# Mutations in a minibinder against a plant SKP1-like protein

The binder covered a largely helical surface of an SKP1-like protein from land plants (Embryophyta). This surface combined charged side chains with hydrophobic patches and extended to the aromatic residues at the target's C-terminus. All structures and binding outcomes described here were computed, and none was measured experimentally.

Target sequence: MSEGDMAIIKPEMMKSYIWLETADGSIQQVEQEVAMFCPMICQEVLQKGAGSSKNYAISLPQRVNPAMLSLIFDYCRFHQVPGRSNKERKVYDEKFIRMDTKRLCELTSAADSLQLRPLVDLTSRALARIIEGKTPEEIREIFHLPDDLTEACSAQYHLF

Starting binder, 86 residues: NDDDDELEEVYKQFQEYRSLFHYFFLPRIGKEFREEMKEVKKEMKELEDSDDDEEKEKKKKELFKQMINIMRRVLISVIDSFLDEQ

Modelled complex:
């Protein structure tokens, strides 16, 4: 569907904002072009007209707290700009994911709840790099995994 | 939402998800995950008999994307369990 169907938009209405509510009850607004980069938010706006005012804010998933929302919108604000080269986008992404493992997990879950697949894939790649070269014991400690990755699990692993 | 990715890039993404599998997924994978992956692997095997290299490459890309989607779902489930324990 093309946004060109809004051809009657007046100049002063071209700066549009979307109202959002995090699970803690906090209300925020963000530029429409940034919010629309998130598929879940885009769907809420287009299908329901949600986010049009403070009293009709889009309720965000539980995992999207204000700290996660800030990170997600930094990502979206950069990537929604037209004309950025693939090289520029990759350089940004490498700087953006410089964060510890717990934060990467939090961001992955939050991004998934907003259906923001490129960010989920980016943070997943960062997690893969963190475990590269580490021993199974080190990885289990980082992620609090049970010590049941043994010979039986190895047999199942070969199915891939 | 860019479905025109080269096969090599899709395969690299698949490998990144697979590298997480050994330590995040294996002890927590369920019967449903194993059955879904088995079906995709079966289709990959049957593809080996195809004579059309262009059709084969296109289908391989689709199958790797399916495996990535399955692994992504399991990764999210494991991550959510980890976060809930915090």
């Amino acid at each position: 569907m093309s946004e060109g169907d809004m051809a009657i938009i007046k100049p002063e209405m071209m700066k549009s904002y979307i109202w959002l509510e995090t699970a803690d009850g906090s209300i925020q607004q963000v530029e429409q072009e940034v919010a629309m980069f998130c598929p879940m938010i885009c769907q809420e706006v287009l299908q329901k007209g949600a986010g049009s005012s403070k009293n009709y804010a889009i309720s965000l998933p539980q995992r999207v707290n204000p700290a996660m929302l800030s990170l997600i919108f930094d990502y979206c604000r950069f990537h929604q700009v037209p004309g950025r080269s693939n090289k520029e986008r990759k350089v940004y992404d490498e700087k953006f994911i410089r964060m510890d493992t717990k934060r990467l997990c939090e961001l992955t879950s939050a991004a998934d709840s907003l259906q923001l697949r490129p960010l989920v894939d980016l943070t997943s790649r960062a997690l893969a790099r963190i475990i590269e070269g580490k021993t199974p014991e080190e990885i289990r400690e980082i992620f609090h995994l049970p010590d049941d990755l043994t010979e039986a699990c190895s047999a199942q692993y070969h199915l891939f | 939402n860019d479905d025109d990715d080269e096969l090599e890039e899709v395969y690299k993404q698949f490998q990144e998800y697979r590298s997480l599998f050994h330590y995040f997924f294996l002890p927590r994978i369920g019967k449903e995950f194993r059955e879904e992956m088995k079906e995709v692997k079966k289709e990959m095997k049957e593809l080996e008999d195809s004579d059309d290299d262009e059709e084969k490459e296109k289908k391989k890309k689709e199958l790797f994307k399916q495996m990535i989607n399955i692994m992504r779902r399991v990764l999210i489930s494991v991550i959510d369990s980890f976060l809930d324990e915090q």

Helices 1 and 3 of the binder made most of the initial contacts, while helix 2 met the target's tail. Each mutant was built from, and compared with, the best design so far. Below, Arg63 and all residues numbered above 86 belong to the target, and the rest to the binder.

## Glu16Lys, Arg18Tyr and Leu20Phe

In helix 1, Glu16 lay against Arg125, Arg18 grazed Tyr157 and Phe160, and Leu20 contacted Ser124, Leu127 and Ala128. The triple mutant was predicted to be a weaker binder than the starting design. Lys16 formed a salt bridge with Glu132, Tyr18 had no steady partner, and Phe20 traded the leucine's contacts for Ile131. The ring may have fitted poorly, although its effect was not isolated.

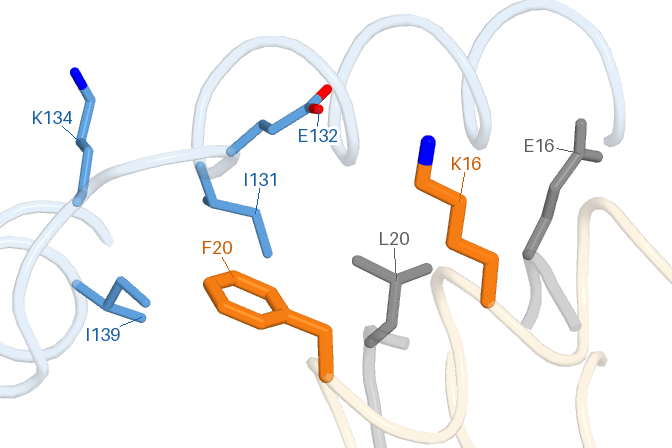
Leu20Phe and Glu16Lys near Ile131, Glu132 and Ile139, with the old binder laid onto the new pose (old side chains gray, new ones orange, target residues blue). In every panel, a dashed line is a polar contact in that particular model; the description keeps to bonds found in a majority of the models.

## Glu16Ala, Arg72Lys and Leu83Met

Glu16 touched Arg125. In helix 3, Arg72 formed a salt bridge with Asp121 beside Arg117 and Val120, and Leu83 rested on Arg63, Cys105 and Glu106. This form of the binder was predicted to grip the target far less tightly. It could not be placed reliably, so contacts offered no explanation.

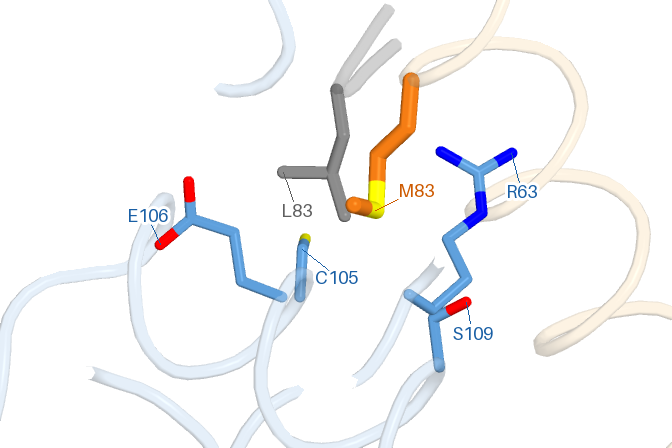
Leu83Met with Arg63, Cys105, Glu106 and Ser109.

## Gly30Glu

Gly30, in helix 2, had no steady target contact. In predicted binding, the mutant and the best design so far were about tied. Glu30 likewise found no partner, probably explaining the indifference.

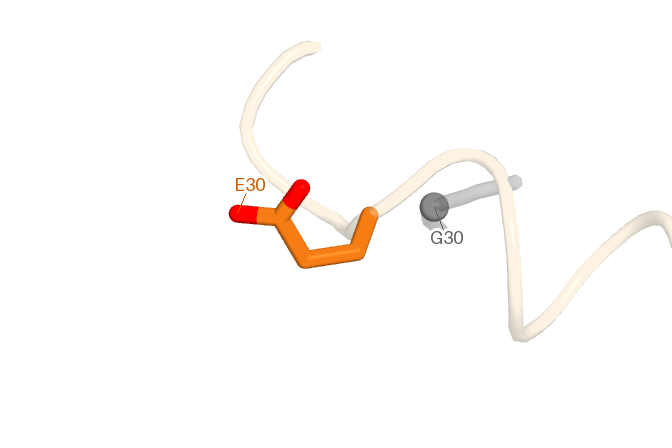
Gly30Glu, with no target residue close enough to be drawn.

## Gln86Asn

The C-terminal Gln86 only brushed Lys102 and His144. Once it was shortened to asparagine, the binder was expected to hold the target about as tightly. Asn86 retained the same marginal contacts.

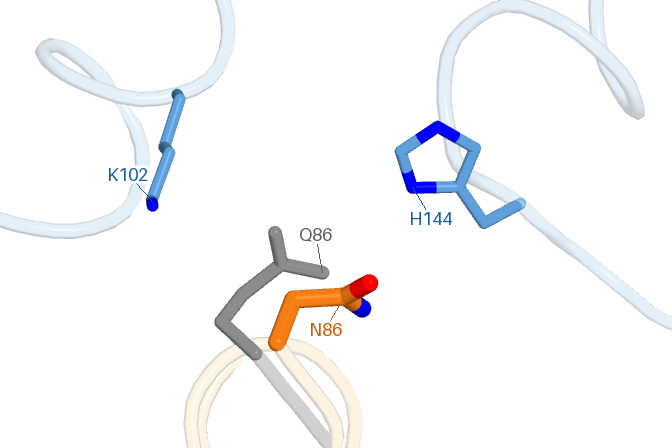
Gln86Asn with Lys102 and His144.

## Leu26Ala, Ile79Leu and Asp84Arg

The loop residue Leu26 contacted Leu149, Cys153 and Gln156. In helix 3, Ile79 lay on Cys105 and Thr108, and Asp84 paired with Arg63. Following these mutations, the modelled complex was far less stable. Leu79 kept its partners, but Ala26 and Arg84 lost theirs. Reduced hydrophobic packing and a positive charge near Arg63 were both plausible causes.

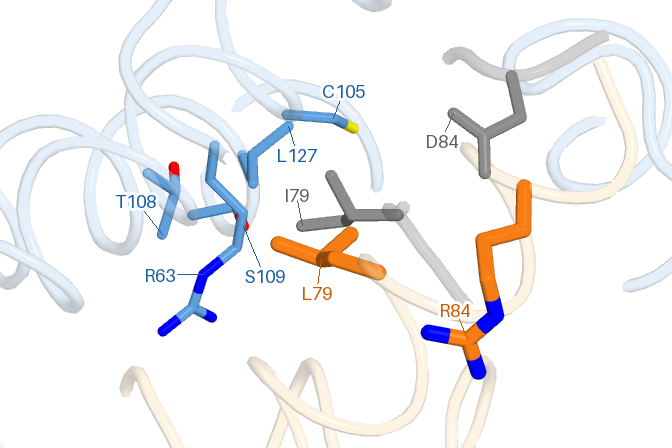
Ile79Leu and Asp84Arg with Arg63, Cys105, Thr108 and Ser109.

## Phe24Met, Arg28Val and Ile79Glu

Phe24, in helix 1, touched Phe143; Arg28, in helix 2, touched Pro146; and Ile79 covered Cys105 and Thr108. The mutant's predicted binding fell far short of the best design so far. No dependable arrangement emerged. Burying a charge at position 79 may have been costly, but the other mutations could also have contributed.

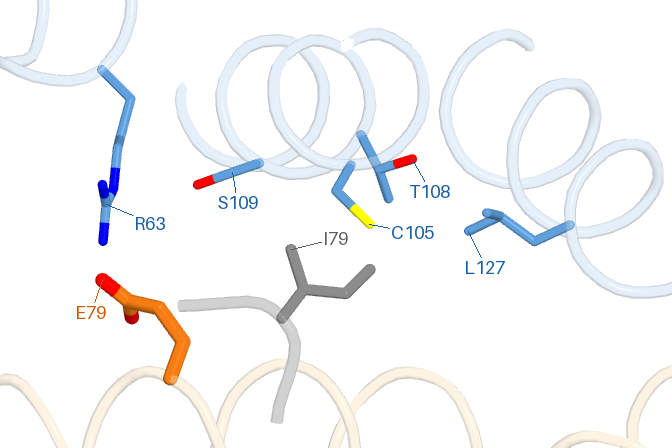
Ile79Glu near Cys105, Thr108 and Leu127, with the mutant laid onto the earlier design's pose.

## Ser19Leu

Ser19, in helix 1, barely reached Ala128 and Ile131. The leucine mutant was predicted to be an about equally effective binder. Leu19 settled against both residues and Glu132, yet this extra packing apparently added little.

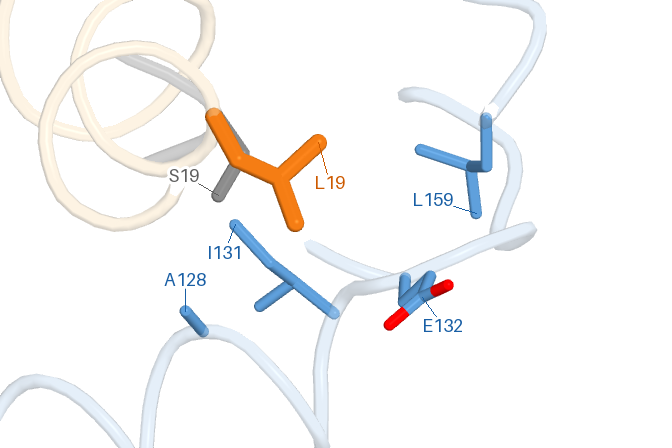
Ser19Leu with Ala128, Ile131 and Glu132.

## Phe33Val, Arg34Met and Asp80Pro

In helix 2, Phe33 contacted Phe160 and Arg34 grazed Gln156. Asp80, in helix 3, held Arg63 by a salt bridge and a backbone hydrogen bond, and also bonded to Ser109. This form had a far looser predicted grip. Val33 lost Phe160, Met34 remained marginal, and Pro80 kept only the backbone bond. Proline removed the carboxylate and may have distorted the helix, though it was not tested alone.

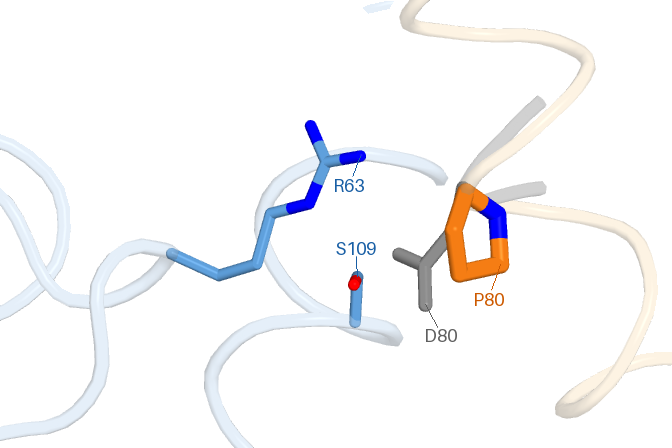
Asp80Pro with Arg63 and Ser109.

## Lys41Leu, Ile76Val and Phe82Tyr

Lys41, in helix 2, lay against Leu159 and Phe160 and hydrogen-bonded to the Leu159 backbone. In helix 3, Ile76 touched Asp112, and Phe82 contacted Cys105, Phe143 and His144. The computed comparison with the best design so far was roughly even. Leu41 kept only its packing against Leu159, while Val76 and Tyr82 preserved their contacts, suggesting that the lysine's hydrogen bond was dispensable.

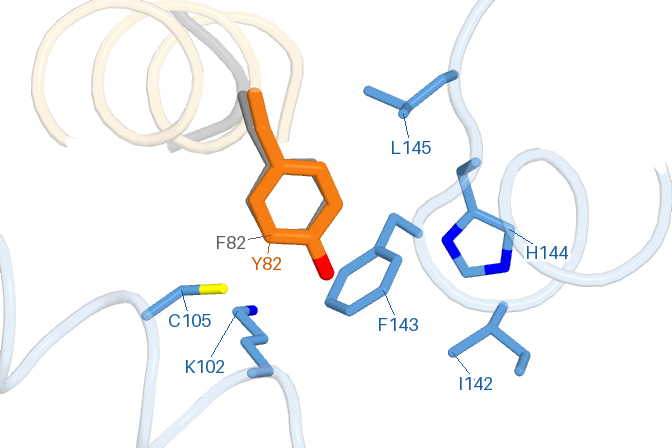
Phe82Tyr with Cys105, Phe143 and His144.

## Gln86Tyr

Gln86 made only glancing contact with Lys102 and His144. With tyrosine in its place, the binder was expected to grip more loosely. Tyr86 packed against both and hydrogen-bonded to His144, so the contacts did not explain the decline.

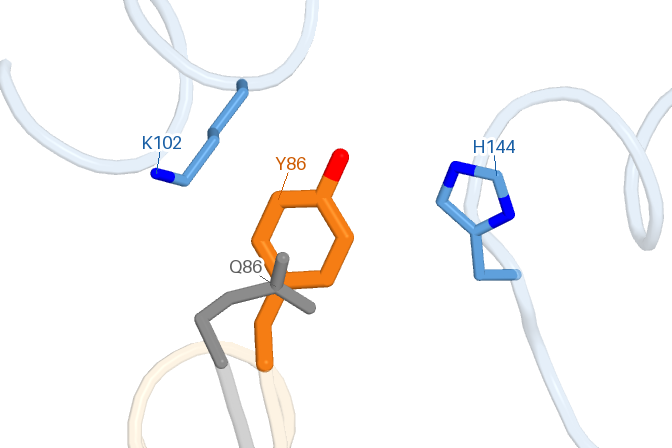
Gln86Tyr with Lys102 and His144.

## Leu75Val

Leu75, in helix 3, scarcely touched Ser124. After mutation, the modelled complex was about equally stable. Val75 was similarly peripheral, so the smaller side chain probably sacrificed little.

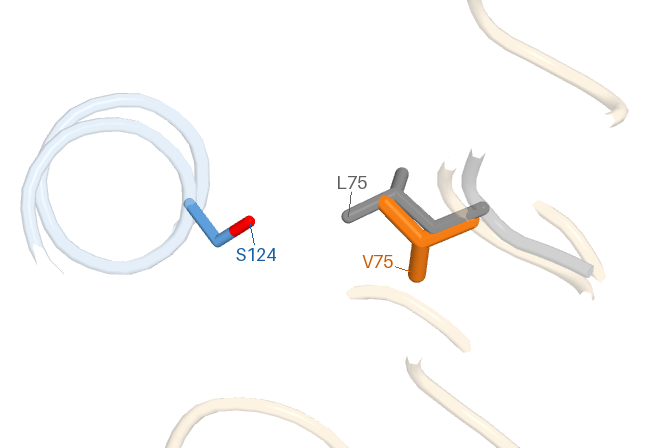
Leu75Val with Ser124.

## Glu16Asp, Gly30Glu and Lys41Val

Glu16 contacted Arg125, Gly30 had no steady partner, and Lys41 engaged Leu159 and Phe160. In predicted binding, this mutant outperformed the starting design, and all three mutations were carried forward. Asp16 lay against both Arg125 and Ala128, Glu30 and Val41 had no steady contacts, and the binder's Phe14 gained Phe160. A shorter acid may have suited the Arg125 site, but the gain could not be assigned to one mutation.

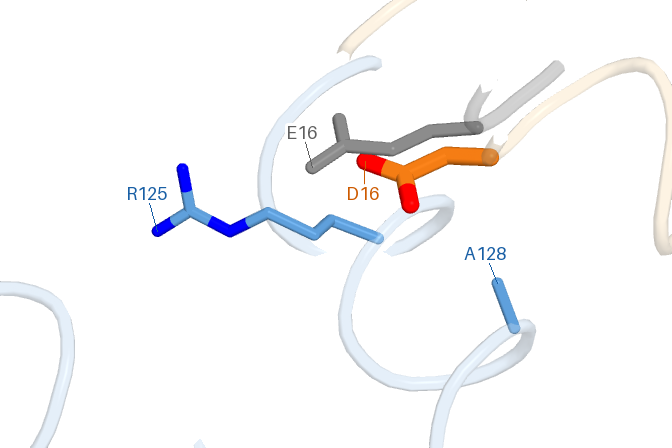
Glu16Asp with Arg125 and Ala128.

## Phe25Ile

Phe25, in the loop after helix 1, contacted Leu149, Cys153 and Tyr157. The isoleucine mutant was predicted to be a stronger binder and became the best design so far. Ile25 rested on Cys153 and Ser154, while Glu30 now packed against Tyr157 and hydrogen-bonded to it. Removing the ring may have let Tyr157 settle against helix 2.

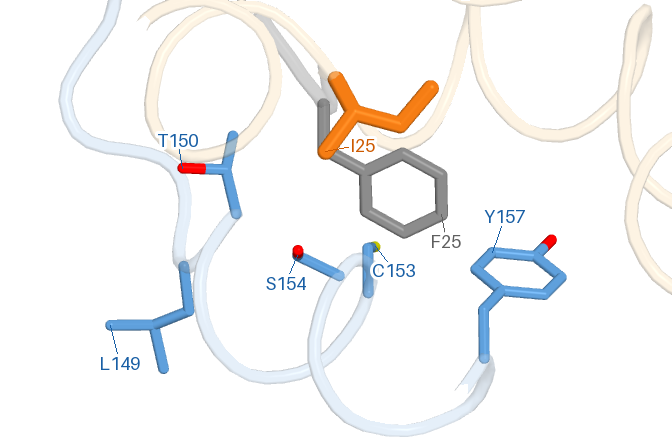
Phe25Ile with Leu149, Cys153, Ser154 and Tyr157.

## Ser19Leu, Tyr23His and Phe82Tyr

Ser19 grazed Ala128 and Ile131. Tyr23, in helix 1, covered Ile131, Pro136 and Ile139, and Phe82 touched Cys105, Phe143 and His144. This form was predicted to grip far less tightly. The binder shifted: Leu19 added packing, but His23 lost Pro136, Tyr82 lost His144, and Ile25 lost both partners. The smaller, more polar histidine was a likely contributor, since the other mutations had been tolerated in earlier backgrounds.

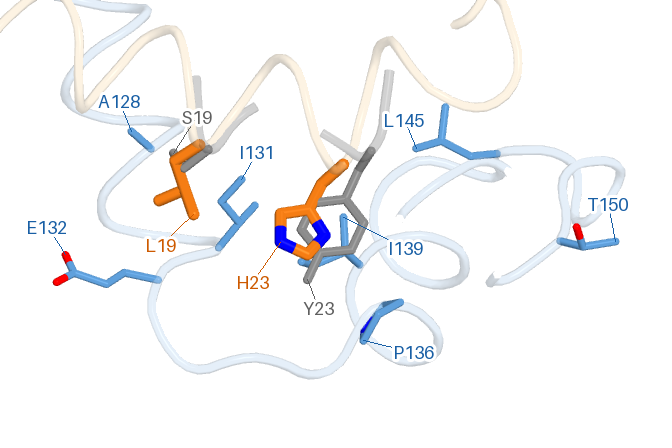
Tyr23His and Ser19Leu with Ala128, Ile131, Pro136 and Ile139.

## Gln86Asn in the Ile25 background

Gln86 now rested against Lys102. In predicted binding, the best design so far held a large advantage over this mutant. Asn86 had no steady contact, and Leu20 and Tyr23 both lost Ile131. Glutamine's reach may have mattered in this background, although so small a local change hardly explained so large a loss.

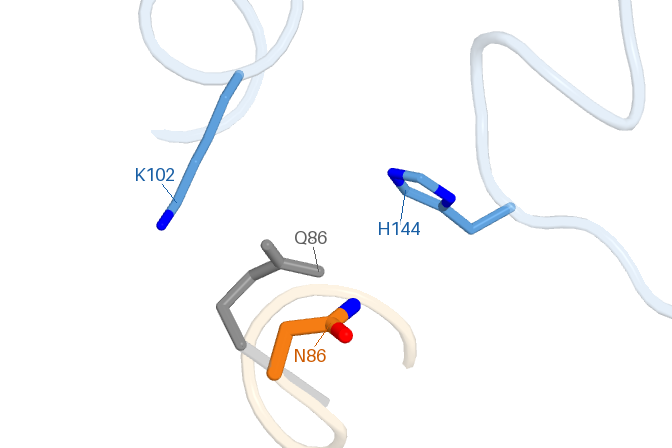
Gln86Asn beside Lys102 and His144.

## Asp84Trp

Asp84 formed a salt bridge with Arg63. Once tryptophan replaced it, the binder was expected to hold on far more loosely. Trp84 packed against Arg63 without pairing its charge, and Ile25 again lost its contacts. As with the earlier mutant containing Asp84Arg, the result suggested that this site favored an acid.

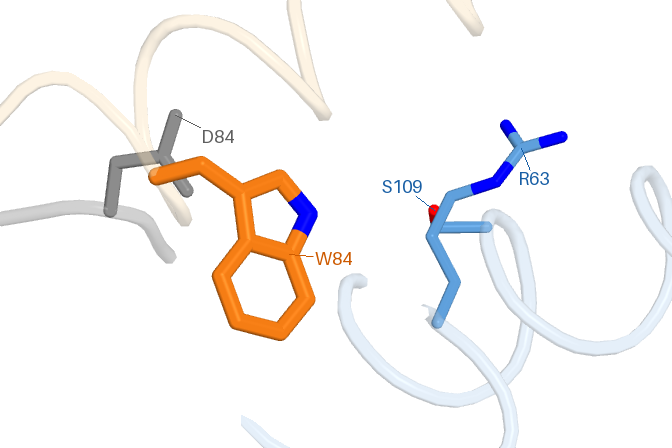
Asp84Trp with Arg63 and Ser109.

## Tyr23His, Ile76Val and Phe82Tyr

Tyr23 covered Ile131, Pro136 and Ile139; Ile76 touched Asp112; and Phe82 contacted Cys105, Phe143 and His144. Following these mutations, the modelled complex was far less stable. His23 retained only Ile139, Val76 kept Asp112, and Tyr82 lost His144. Histidine was again suspect, but it always came with Tyr82, so their effects remained unresolved.

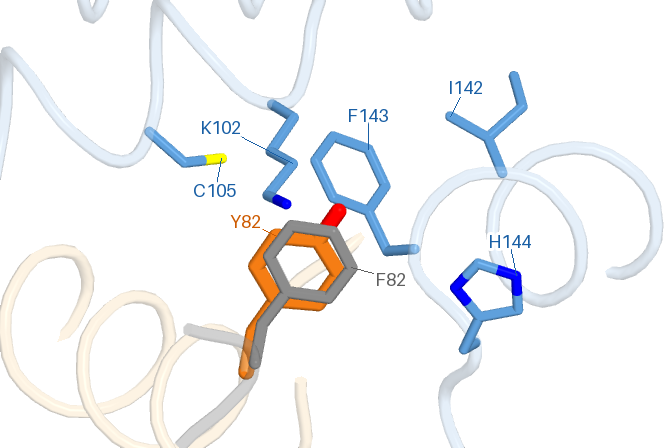
Phe82Tyr beside Cys105, Phe143 and His144.

## Met71Gln

Met71, in helix 3, only grazed Leu159. The mutant's predicted binding greatly underperformed the best design so far. Gln71 had no steady target contact, and in helix 1, Asp16, Tyr17 and Phe21 each lost a packing contact. The polar residue may have disturbed the binder's own packing, since the direct loss was small.

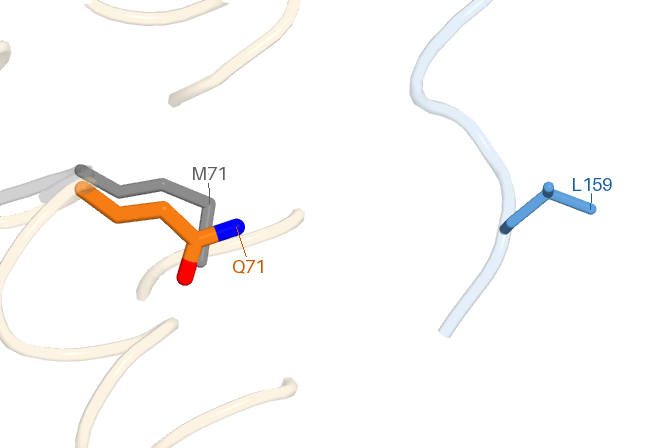
Met71Gln with Leu159.

## The final design

The best design overall carried Glu16Asp, Phe25Ile, Gly30Glu and Lys41Val. It was predicted to bind far better than the starting design, with a confidently modelled interface.

Final sequence: NDDDDELEEVYKQFQDYRSLFHYFILPRIEKEFREEMKEVVKEMKELEDSDDDEEKEKKKKELFKQMINIMRRVLISVIDSFLDEQ

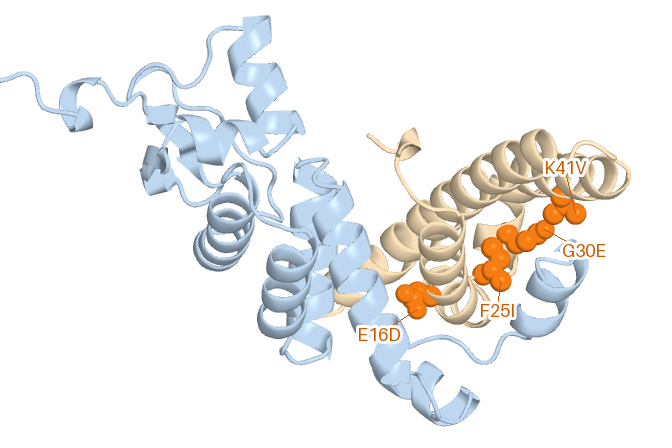
The final complex, with the target pale blue, the binder pale orange, and side chains that differ from the start as orange spheres.

## What the target wants from a binder

The predictions favored acids at binder positions 80 and 84, facing the target's Arg63, with the evidence clearest for Asp84. Gln13, Tyr17 and Arg72 supplied polar partners for the target's Asp121. Hydrophobic packing came from Leu20 and Tyr23 around Ile131, Phe24 and Phe82 at Phe143, and Ile79 and Leu83 at Cys105, although none of these was mutated alone.

Near the target's tail, isoleucine was favored over phenylalanine at position 25, in a design that placed Glu30 and Val41 against Tyr157 and Asp16 beside Arg125. The predictions also favored keeping Met71 and Gln86, despite their sparse contacts.

They argued against tryptophan at 84, glutamine at 71, and tyrosine or, in the final background, asparagine at 86. Histidine at 23, glutamate at 79, proline at 80 and arginine at 84 were also disfavored, though only in combinations. Added contacts at positions 19 and 86 did not improve predicted binding.